User: An aspartate on one of the target's helices lies where the antibody's heavy and light chains meet, within reach of both. The target is a homeodomain-like domain-containing protein from Actinomycetes.

Target sequence: MAVMARDEIPELRDLRDEYDRARDALMAAIHKHLDAGESNARIARSVDWSREYVARIRKERDAERGDQGDAGAGARG

Starting antibody Fv: VH: EVQLVQSGAEVKKPGESLNISCKASGYSFTDSFVAWVRQLPGKGLEWMGIIDPGNSDTRYSPSFQGQVTISADKSISTAYLQWRSLKASDSAVYYCARTWFWISWSSLWGRGTLVTVSS VL: QSVLTQPPSVSGAPGQRVTISCAGSSSNIGGGYLVYWYQQLPGTAPKLLIYGNDYRYSGVPDRFSGSKSGTSASLAITGLQAEDEADYYCQSAESSGGTTSVFGTGTKVTVL

The two are predicted to dock like this:
Amino acid sequence: MAVMARDEIPELRDLRDEYDRARDALMAAIHKHLDAGESNARIARSVDWSREYVARIRKERDAERGDQGDAGAGARG
Amino acid sequence: EVQLVQSGAEVKKPGESLNISCKASGYSFTDSFVAWVRQLPGKGLEWMGIIDPGNSDTRYSPSFQGQVTISADKSISTAYLQWRSLKASDSAVYYCARTWFWISWSSLWGRGTLVTVSS
Amino acid sequence: QSVLTQPPSVSGAPGQRVTISCAGSSSNIGGGYLVYWYQQLPGTAPKLLIYGNDYRYSGVPDRFSGSKSGTSASLAITGLQAEDEADYYCQSAESSGGTTSVFGTGTKVTVL
């Protein structure tokens, strides 16, 4: 019987790592298509999400871009 | 209008406790994650840990497990980084950052909180 | 904790190309995890440049480009400009210790 260094069940650890990796890749690809001007509806259909959720991601993402220019001078506080 | 607003600079002595905060505004706090990043004076960025504010689930870098506590209060859209007992080696700038998932990139950052721990 | 290794510094004259390596391992970049890149100007928070290995974040000039191969990644800056003088960090997931994240050691870019 093999015991992992952190006393994990190997099958579950492997599946969780695969899930995390796939979720990250999906988010990166969604954001790439948002940047390319793809419609919320087509993205939503492609990933089985609601159009409303994709629209919220786009709105929040676009608002973030507006905030980056102000990140600097106060941070050293 | 989307921002992370961090609490102000701190000057502390070794052995004192500290709780610094990161308040989110302009986005749905529980749809995203908050990571904490340390930067020692003159050094690089160190990923400390992350919280899912929706259920308060956390993950810590092995280097920081047991050293700090990350928490969130979703009713006021705020994440926290807490020490029970500060060390001089904790003197650093601490950033919070929004991520889209446990291991995703961060496009939204707080301005940082300078923590100085000296006797 | 694993670390992503970057050269401490690189330099170039205006208009030149510089590259910044990010050497990882099978537990991070080599495990199929994505690579992100950040720029940090003195006294400021990091700013996202590249996500998903090679996707430029909105507003980032096309003279910045990312790539990934095997256990390593690279950021290239072409047409180097004075304002590119900054610290640069790579980031990827780290599967040891319950799948967390890790930054590279950082690279100072100097414009001569």
């Amino acid at each position: 019987m093999a015991v992992m260094a952190r006393d994990e069940i190997p099958e579950l650890r492997d599946l969780r790592d695969e899930y995390d990796r796939a979720r990250d890749a999906l988010m990166a690809a969604i954001h790439k298509h948002l940047d390319a001007g793809e419609s919320n509806a087509r993205i939503a259909r492609s990933v089985d999400w609601s159009r409303e959720y994709v629209a919220r991601i786009r709105k929040e993402r676009d608002a973030e871009r507006g905030d980056q220019g102000d990140a600097g001078a106060g941070a050293r506080g | 209008e989307v921002q992370l607003v961090q609490s102000g600079a701190e000057v502390k002595k070794p052995g004192e406790s500290l709780n610094i905060s990161c308040k989110a505004s302009g986005y749905s706090f529980t749809d995203s994650f908050v990571a904490w990043v340390r930067q020692l004076p003159g050094k690089g960025l160190e990923w400390m840990g992350i919280i899912d504010p929706g259920n308060s689930d956390t993950r810590y870098s092995p280097s920081f497990q047991g050293q700090v506590t990350i928490s969130a209060d979703k009713s006021i859209s705020t994440a926290y980084l807490q020490w029970r007992s500060l060390k001089a080696s904790d003197s650093a700038v601490y950033y919070c950052a929004r991520t889209w998932f446990w291991i995703s990139w961060s496009s939204l950052w707080g301005r940082g909180t300078l923590v100085t721990v000296s006797s | 904790q694993s670390v992503l290794t970057q050269p401490p510094s690189v330099s170039g004259a205006p208009g030149q190309r510089v590259t910044i390596s990010c050497a990882g391992s099978s537990s991070n970049i080599g495990g199929g995890y994505l690579v992100y890149w950040y720029q940090q100007l003195p006294g400021t928070a990091p700013k996202l440049l590249i996500y998903g290995n090679d996707y430029r974040y909105s507003g980032v000039p096309d003279r910045f480009s990312g790539s990934k191969s095997g256990t390593s990644a690279s950021l290239a800056i072409t047409g180097l400009q004075a304002e590119d003088e900054a610290d640069y960090y790579c980031q990827s997931a780290e599967s040891s210790g319950g799948t967390t994240s890790v930054f590279g050691t950082g690279t100072k870019v100097t414009v001569l």

How does the antibody sit around that residue?

Model: That is D24, in a helical site rich in charged side chains. CDR-H3 and CDR-L1 surround it, while other contacts extend to the target helix carrying E60 and E64. All structures and binding effects here are computed estimates, with no experimental test behind them.

Antibody residues take H: or L:, target residues have no prefix, and numbering is sequential along each chain. Each variant builds on the running best, initially the starting design, and its swaps carry forward only if it ranks higher.

User: Does the L:Y33F variant enhance binding to the target?

Model: No, predicted binding is about the same, so the running best stands. This CDR-L1 tyrosine rests against R21, and phenylalanine does likewise. The ring appears sufficient, with the hydroxyl adding little.

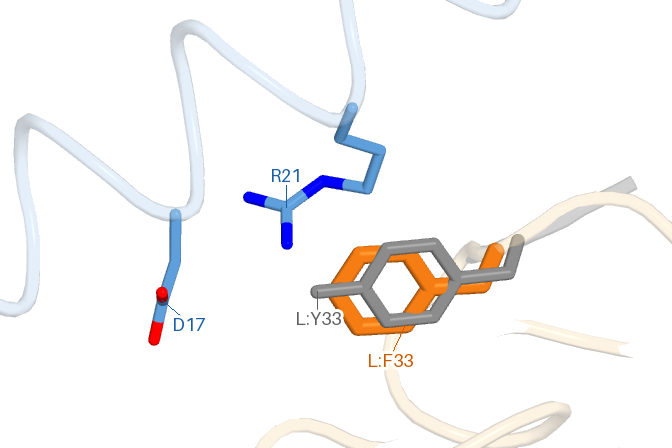
L:Y33F beside target D17 and R21, with the old side chain gray, the new one orange and target residues blue. In every panel, a dashed line is a polar contact in that particular model; some don't hold up in repeat predictions, and the text doesn't count them.

User: Would H:F101D, H:L108H and L:Y36R together leave the antibody binding any differently?

Model: Yes, far more weakly in the prediction. Beforehand, H:F101 and H:L108 in CDR-H3 lie against D20 and R23, and against E64, respectively, while L:Y36 in CDR-L1 hydrogen-bonds to D24. The variant cannot be placed reliably, so its contacts are unknown. An aspartate near D20 could be repelled, but no single swap can be blamed.

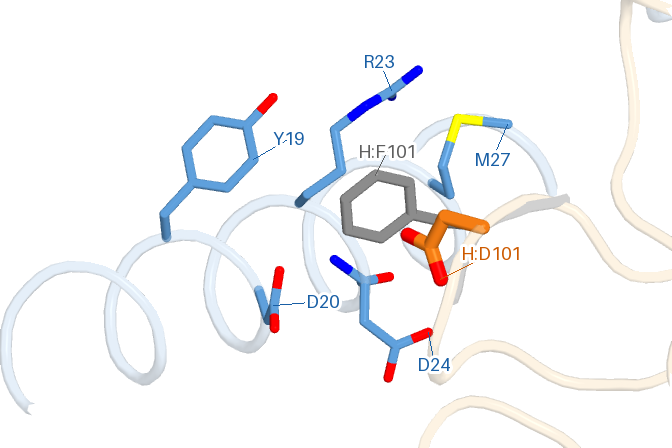
H:F101D laid onto the earlier design's pose, near target D20, R23 and D24.

User: Tell me whether L:Y51H leaves binding better or worse than the running best.

Model: Much worse, by prediction. This framework tyrosine covers A28 and H31 and hydrogen-bonds to D35, R61 and the backbone of H31 and K32. With histidine, no dependable pose emerges. The shorter side chain probably cannot span that network.

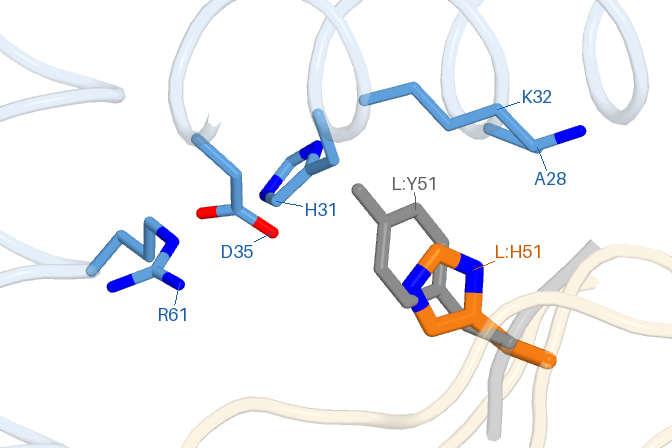
L:Y51H with target A28, H31, K32, D35 and R61.

User: How should H:D31N be ranked against the running best?

Model: Above it in predicted binding, making this the new running best. The CDR-H1 aspartate forms a salt bridge with R56 but also sits near the negative E60. Asparagine only grazes R56, and the backbone hydrogen bond from L:G31 to R21 disappears. Relief from repulsion by E60 seems to outweigh those losses.

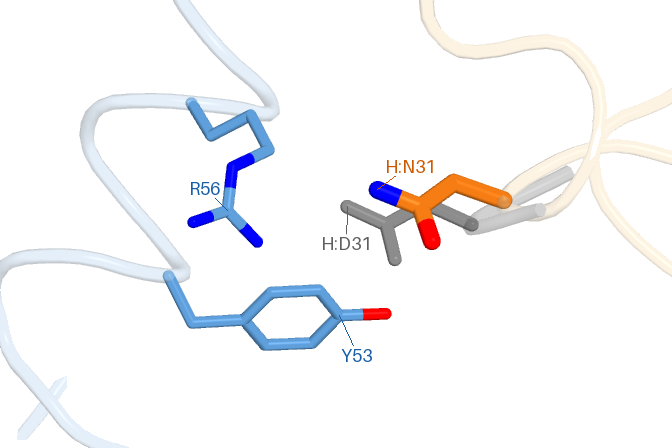
H:D31N near target Y53 and R56.

User: What happens to binding if we go with H:R98K?

Model: It is predicted to improve, so the swap joins H:D31N in the running best. At the base of CDR-H3, arginine forms salt bridges with E60 and E64. Lysine keeps only the one to E64 and also lies against that residue. An unfavorable approach of H:E1 to D67 goes away too. The slimmer cation may fit better, though the contacts don't fully explain the gain.

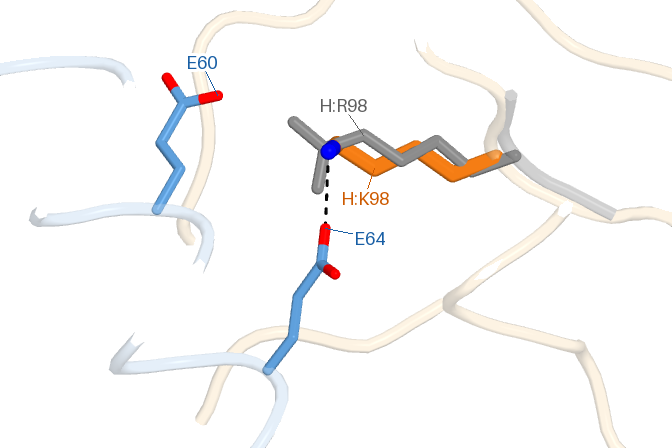
H:R98K facing target E60 and E64.

User: Rate H:K98N as a modification to binding.

Model: Most likely very harmful, according to the prediction, so lysine stays. Asparagine cannot reproduce the salt bridge to E64, and the placement of the antibody becomes uncertain. Since both arginine and lysine are accommodated, this position appears to need a long, positive side chain.

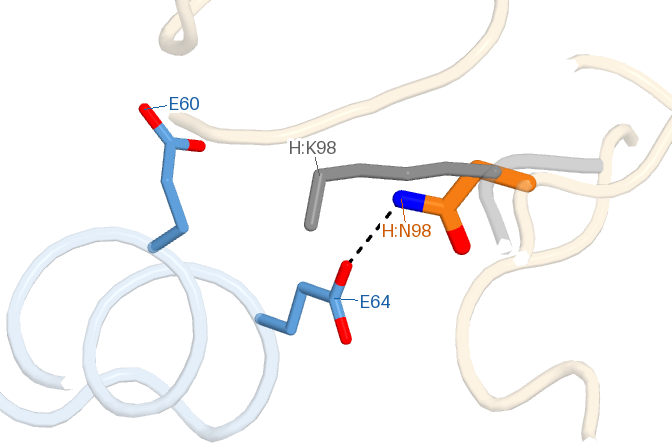
H:K98N with target E60 and E64.

User: Does the H:F101I variant enhance binding?

Model: No, it sharply reduces predicted binding. Phenylalanine lies across D20 and R23, whereas isoleucine leaves D20 and touches R23, D24 and M27. The hydrogen bond from H:S104 to D24 is lost, as is the contact of L:L34 with A25. Hydrophobicity alone seems insufficient, and a flat ring may help keep the neighbors seated.

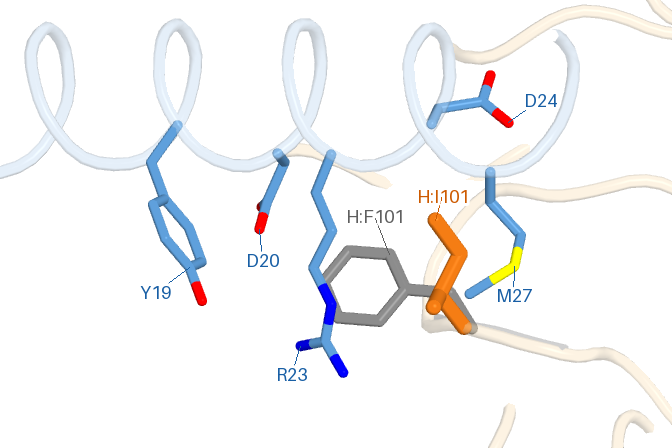
H:F101I among target D20, R23, D24 and M27.

User: Would H:S104T, L:Y33E and L:T99A together change binding?

Model: Yes, it is expected to be much weaker. In CDR-H3, H:T104 touches D24 without the serine's hydrogen bond. L:E33 gains a salt bridge with R21, and in CDR-L3, L:A99 bonds to D17 through its backbone in place of the threonine's side chain.

H:I103 gains a backbone hydrogen bond to D24 but leaves D20, while L:L34 leaves D24 and H:L108 leaves E64. Disturbance around D24 may outweigh the new salt bridge, but the swaps cannot be judged separately.

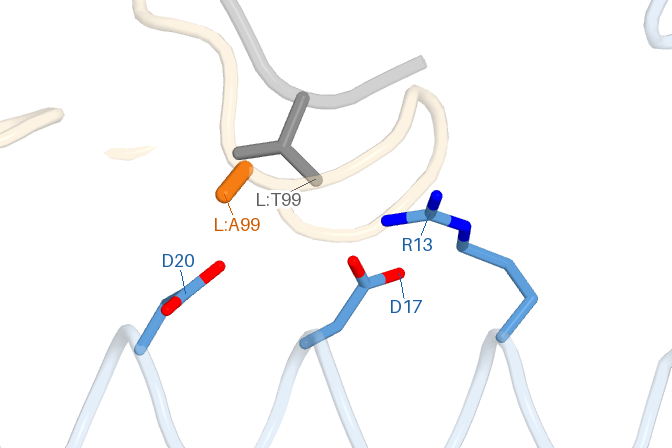
L:T99A near target R13, D17 and D20.

User: Is binding better or worse with L:S58T?

Model: Neither; it looks about equal in the model, and serine stays. This CDR-L2 residue both touches and hydrogen-bonds to R65. Threonine keeps only the touch, and H:L108 slips off E64. Neither lost interaction appears essential here.

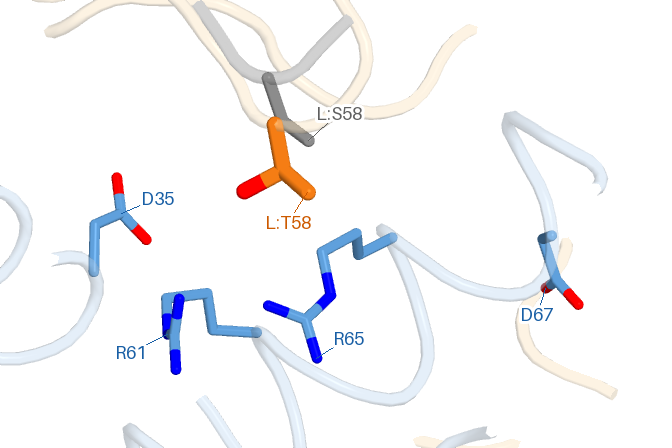
L:S58T near target R61, R65 and D67.

User: Where does a variant with H:D57N, H:L108K and L:T99N rank?

Model: Above the running best in predicted binding, so all three swaps carry forward. H:K108 keeps the leucine's contact with E64 and reaches D67 for a salt bridge. Where threonine hydrogen-bonds to D17, L:N99 rests against it and bonds to its backbone and to D20. Position H:57 in CDR-H2 has no lasting target contact in either form.

Elsewhere, H:V2 gains a backbone hydrogen bond with A63 and H:N31 bonds to E60, while L:Y51 loses its bond to the H31 backbone. Each swap plausibly suits an acidic surface by removing negative charge, adding positive charge or supplying an amide donor, but the credit belongs to the set.

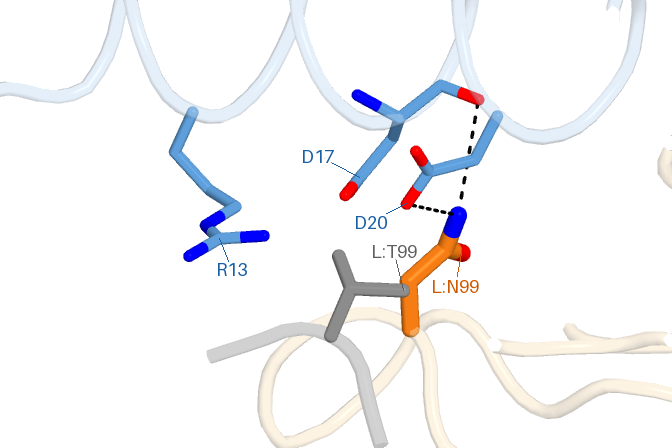
L:T99N with target R13, D17 and D20.

User: What happens with H:S104K, L:Y55V and L:G98D?

Model: Predicted binding gets far weaker. The swaps replace the serine bonded to D24, a CDR-L2 ring lying on A28 and K32, and a CDR-L3 glycine that brushes R6, R13 and D17. No trustworthy pose results. Crowding at D24, lost ring contact or altered loop shape could each contribute.

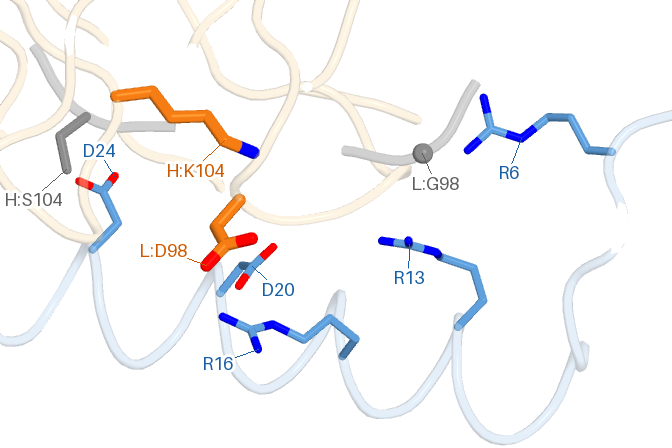
L:G98D and H:S104K laid onto the earlier design's pose, near target R6, R13, R16, D20 and D24.

User: How would you rate H:R59Y?

Model: As strongly harmful to predicted binding. The CDR-H2 arginine forms a salt bridge with D20, despite lying near the positive R13 and R16. Tyrosine makes no sustained contact, and hydrogen bonds vanish from H:S28 to E60, L:S58 to R65 and L:N99 to the D17 backbone. Unlike at H:31, the salt bridge here seems worth the nearby repulsion.

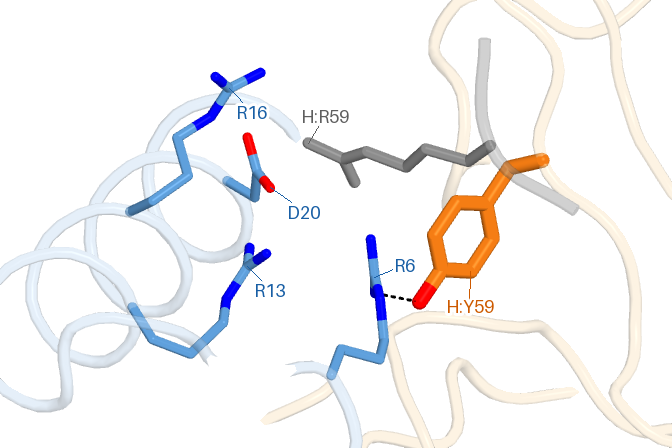
H:R59Y near target R13, R16 and D20.

User: Does the H:S104Y variant enhance binding?

Model: No, computed binding falls steeply. Tyrosine presses against D24 without the serine's hydrogen bond, and the antibody shifts. H:W100 loses M27 and H:F101 loses D20, which new hydrogen bonds from H:K108 to the E64 backbone and L:G31 to R21 evidently don't offset. The space seems to suit a small donor, consistent with the threonine and lysine variants, though those include other swaps.

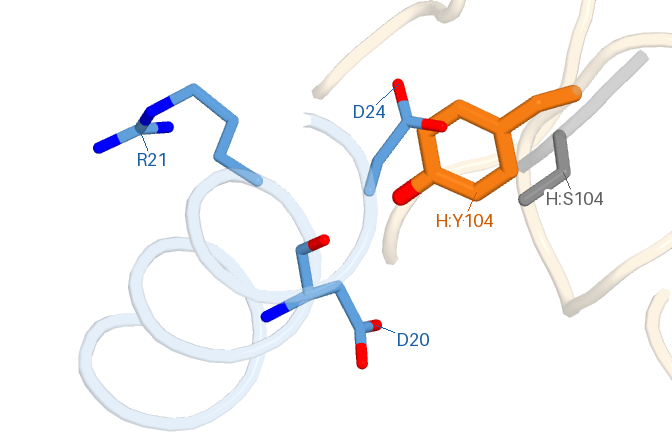
H:S104Y beside target D20, R21 and D24.

User: Would L:S58N leave the antibody binding any differently?

Model: Essentially no differently, as modelled, so serine remains. Asparagine still touches R65 but hydrogen-bonds to Q68 instead. Together with the threonine result, this suggests that the position accepts various small polar residues.

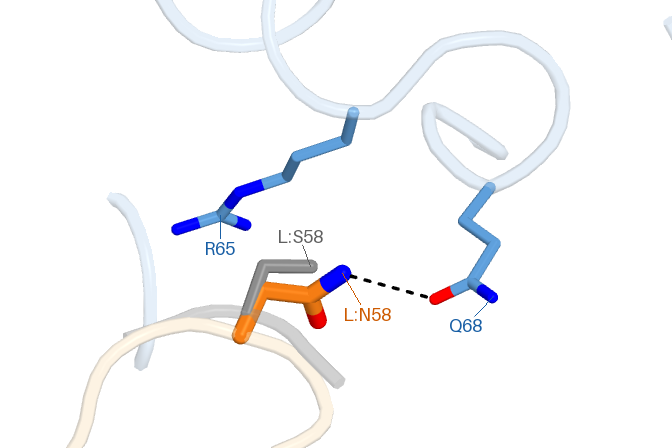
L:S58N with target R65 and Q68.

User: Tell me whether L:N99K is better or worse for binding.

Model: Far worse, the prediction says. Lysine touches D17 and D20 and forms a salt bridge with D20, but gives up the asparagine's hydrogen bonds. L:Y51 regains the H31 backbone and L:Y55 reaches A29, yet H:W100 loses H31 and I57, and H:S28 loses its bond to E60. The longer side chain may unsettle the wider interface despite its complementary charge.

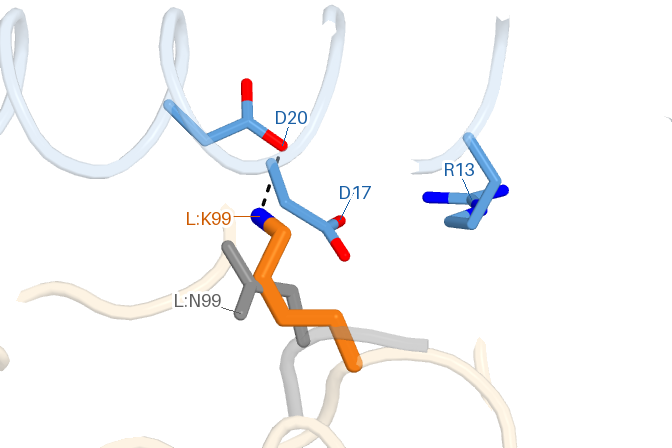
L:N99K facing target R13, D17 and D20.

User: How should H:S107D be ranked?

Model: Below the running best in predicted binding. This CDR-H3 serine hydrogen-bonds to E64, while aspartate only skims R61 and D62. The pose moves and H:V2 loses A63 and E64, although H:K98 and L:Y51 gain bonds to the backbone of E60 and H31, respectively. Replacing a donor with a negative charge probably sets up repulsion from E64.

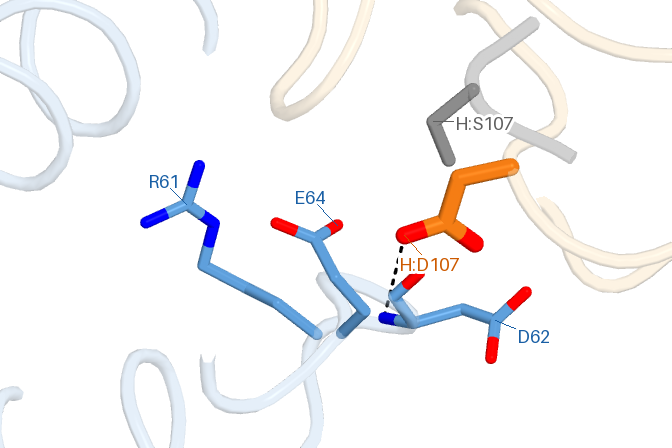
H:S107D near target R61, D62 and E64.

User: What happens if we go with H:T30E, L:Y57P and L:N99P?

Model: Binding is predicted to weaken. Position H:30 in CDR-H1 has no steady contact either way. In CDR-L2, L:Y57 bonds to E64 and touches Q68, whereas proline only brushes D35 and R65. L:P99 lies against R13 and D17 without the asparagine's hydrogen bonds.

H:N31 and H:W100 also lose packing against E60, and H:K108 against E64, though L:Y51 recovers the H31 backbone. Proline's inability to donate hydrogen bonds may matter, but no swap is isolated.

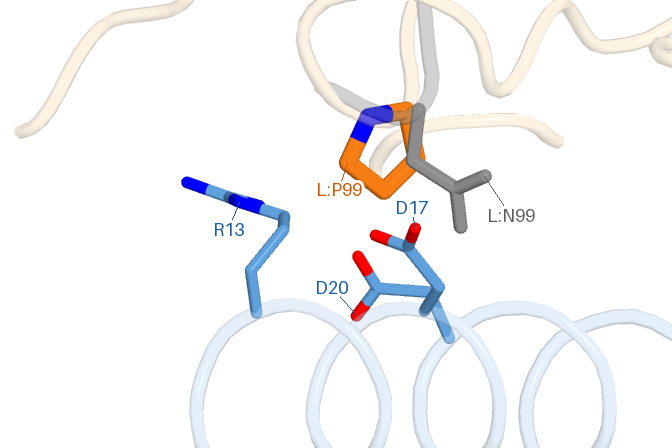
L:N99P with target R13, D17 and D20.

User: Which design comes out best overall?

Model: The one carrying H:D31N, H:D57N, H:R98K, H:L108K and L:T99N. Its predicted binding is far better than that of the starting design, and its interface is modelled with confidence.

Its sequence is: VH: EVQLVQSGAEVKKPGESLNISCKASGYSFTNSFVAWVRQLPGKGLEWMGIIDPGNSNTRYSPSFQGQVTISADKSISTAYLQWRSLKASDSAVYYCAKTWFWISWSSKWGRGTLVTVSS VL: QSVLTQPPSVSGAPGQRVTISCAGSSSNIGGGYLVYWYQQLPGTAPKLLIYGNDYRYSGVPDRFSGSKSGTSASLAITGLQAEDEADYYCQSAESSGGNTSVFGTGTKVTVL

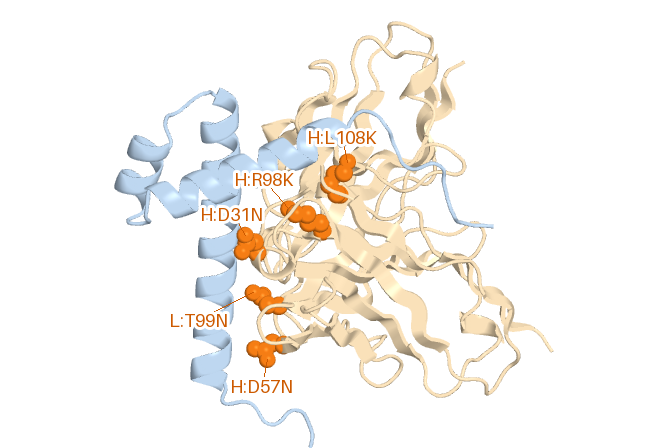
The whole final complex, with the target pale blue, the antibody pale orange and side chains that differ from the start as orange spheres.

User: What does this target want from a binder?

Model: The predictions favor positive charges and neutral hydrogen-bond donors facing its acidic residues. That means lysine at H:98 and serine at H:107 for E64, asparagine at H:31 beside E60, arginine at H:59 for D20, and a small serine at H:104 for D24. H:K108 near D67 and L:N99 near D17 and D20 fit this pattern, although their benefit appears only in combination with H:D57N.

They also favor aromatic side chains along the helices, particularly phenylalanine at H:101 and tyrosine at L:51. H:W100 and H:W105 cover M27 and H31, but no variant tests them. L:33 accepts either tyrosine or phenylalanine, and L:58 tolerates small polar residues.

The predictions argue against negative charge near E60 and E64, bulk at H:104, lysine at L:99, and shortening or neutralizing H:98. A new salt bridge is not expected to help if it costs the surrounding fit.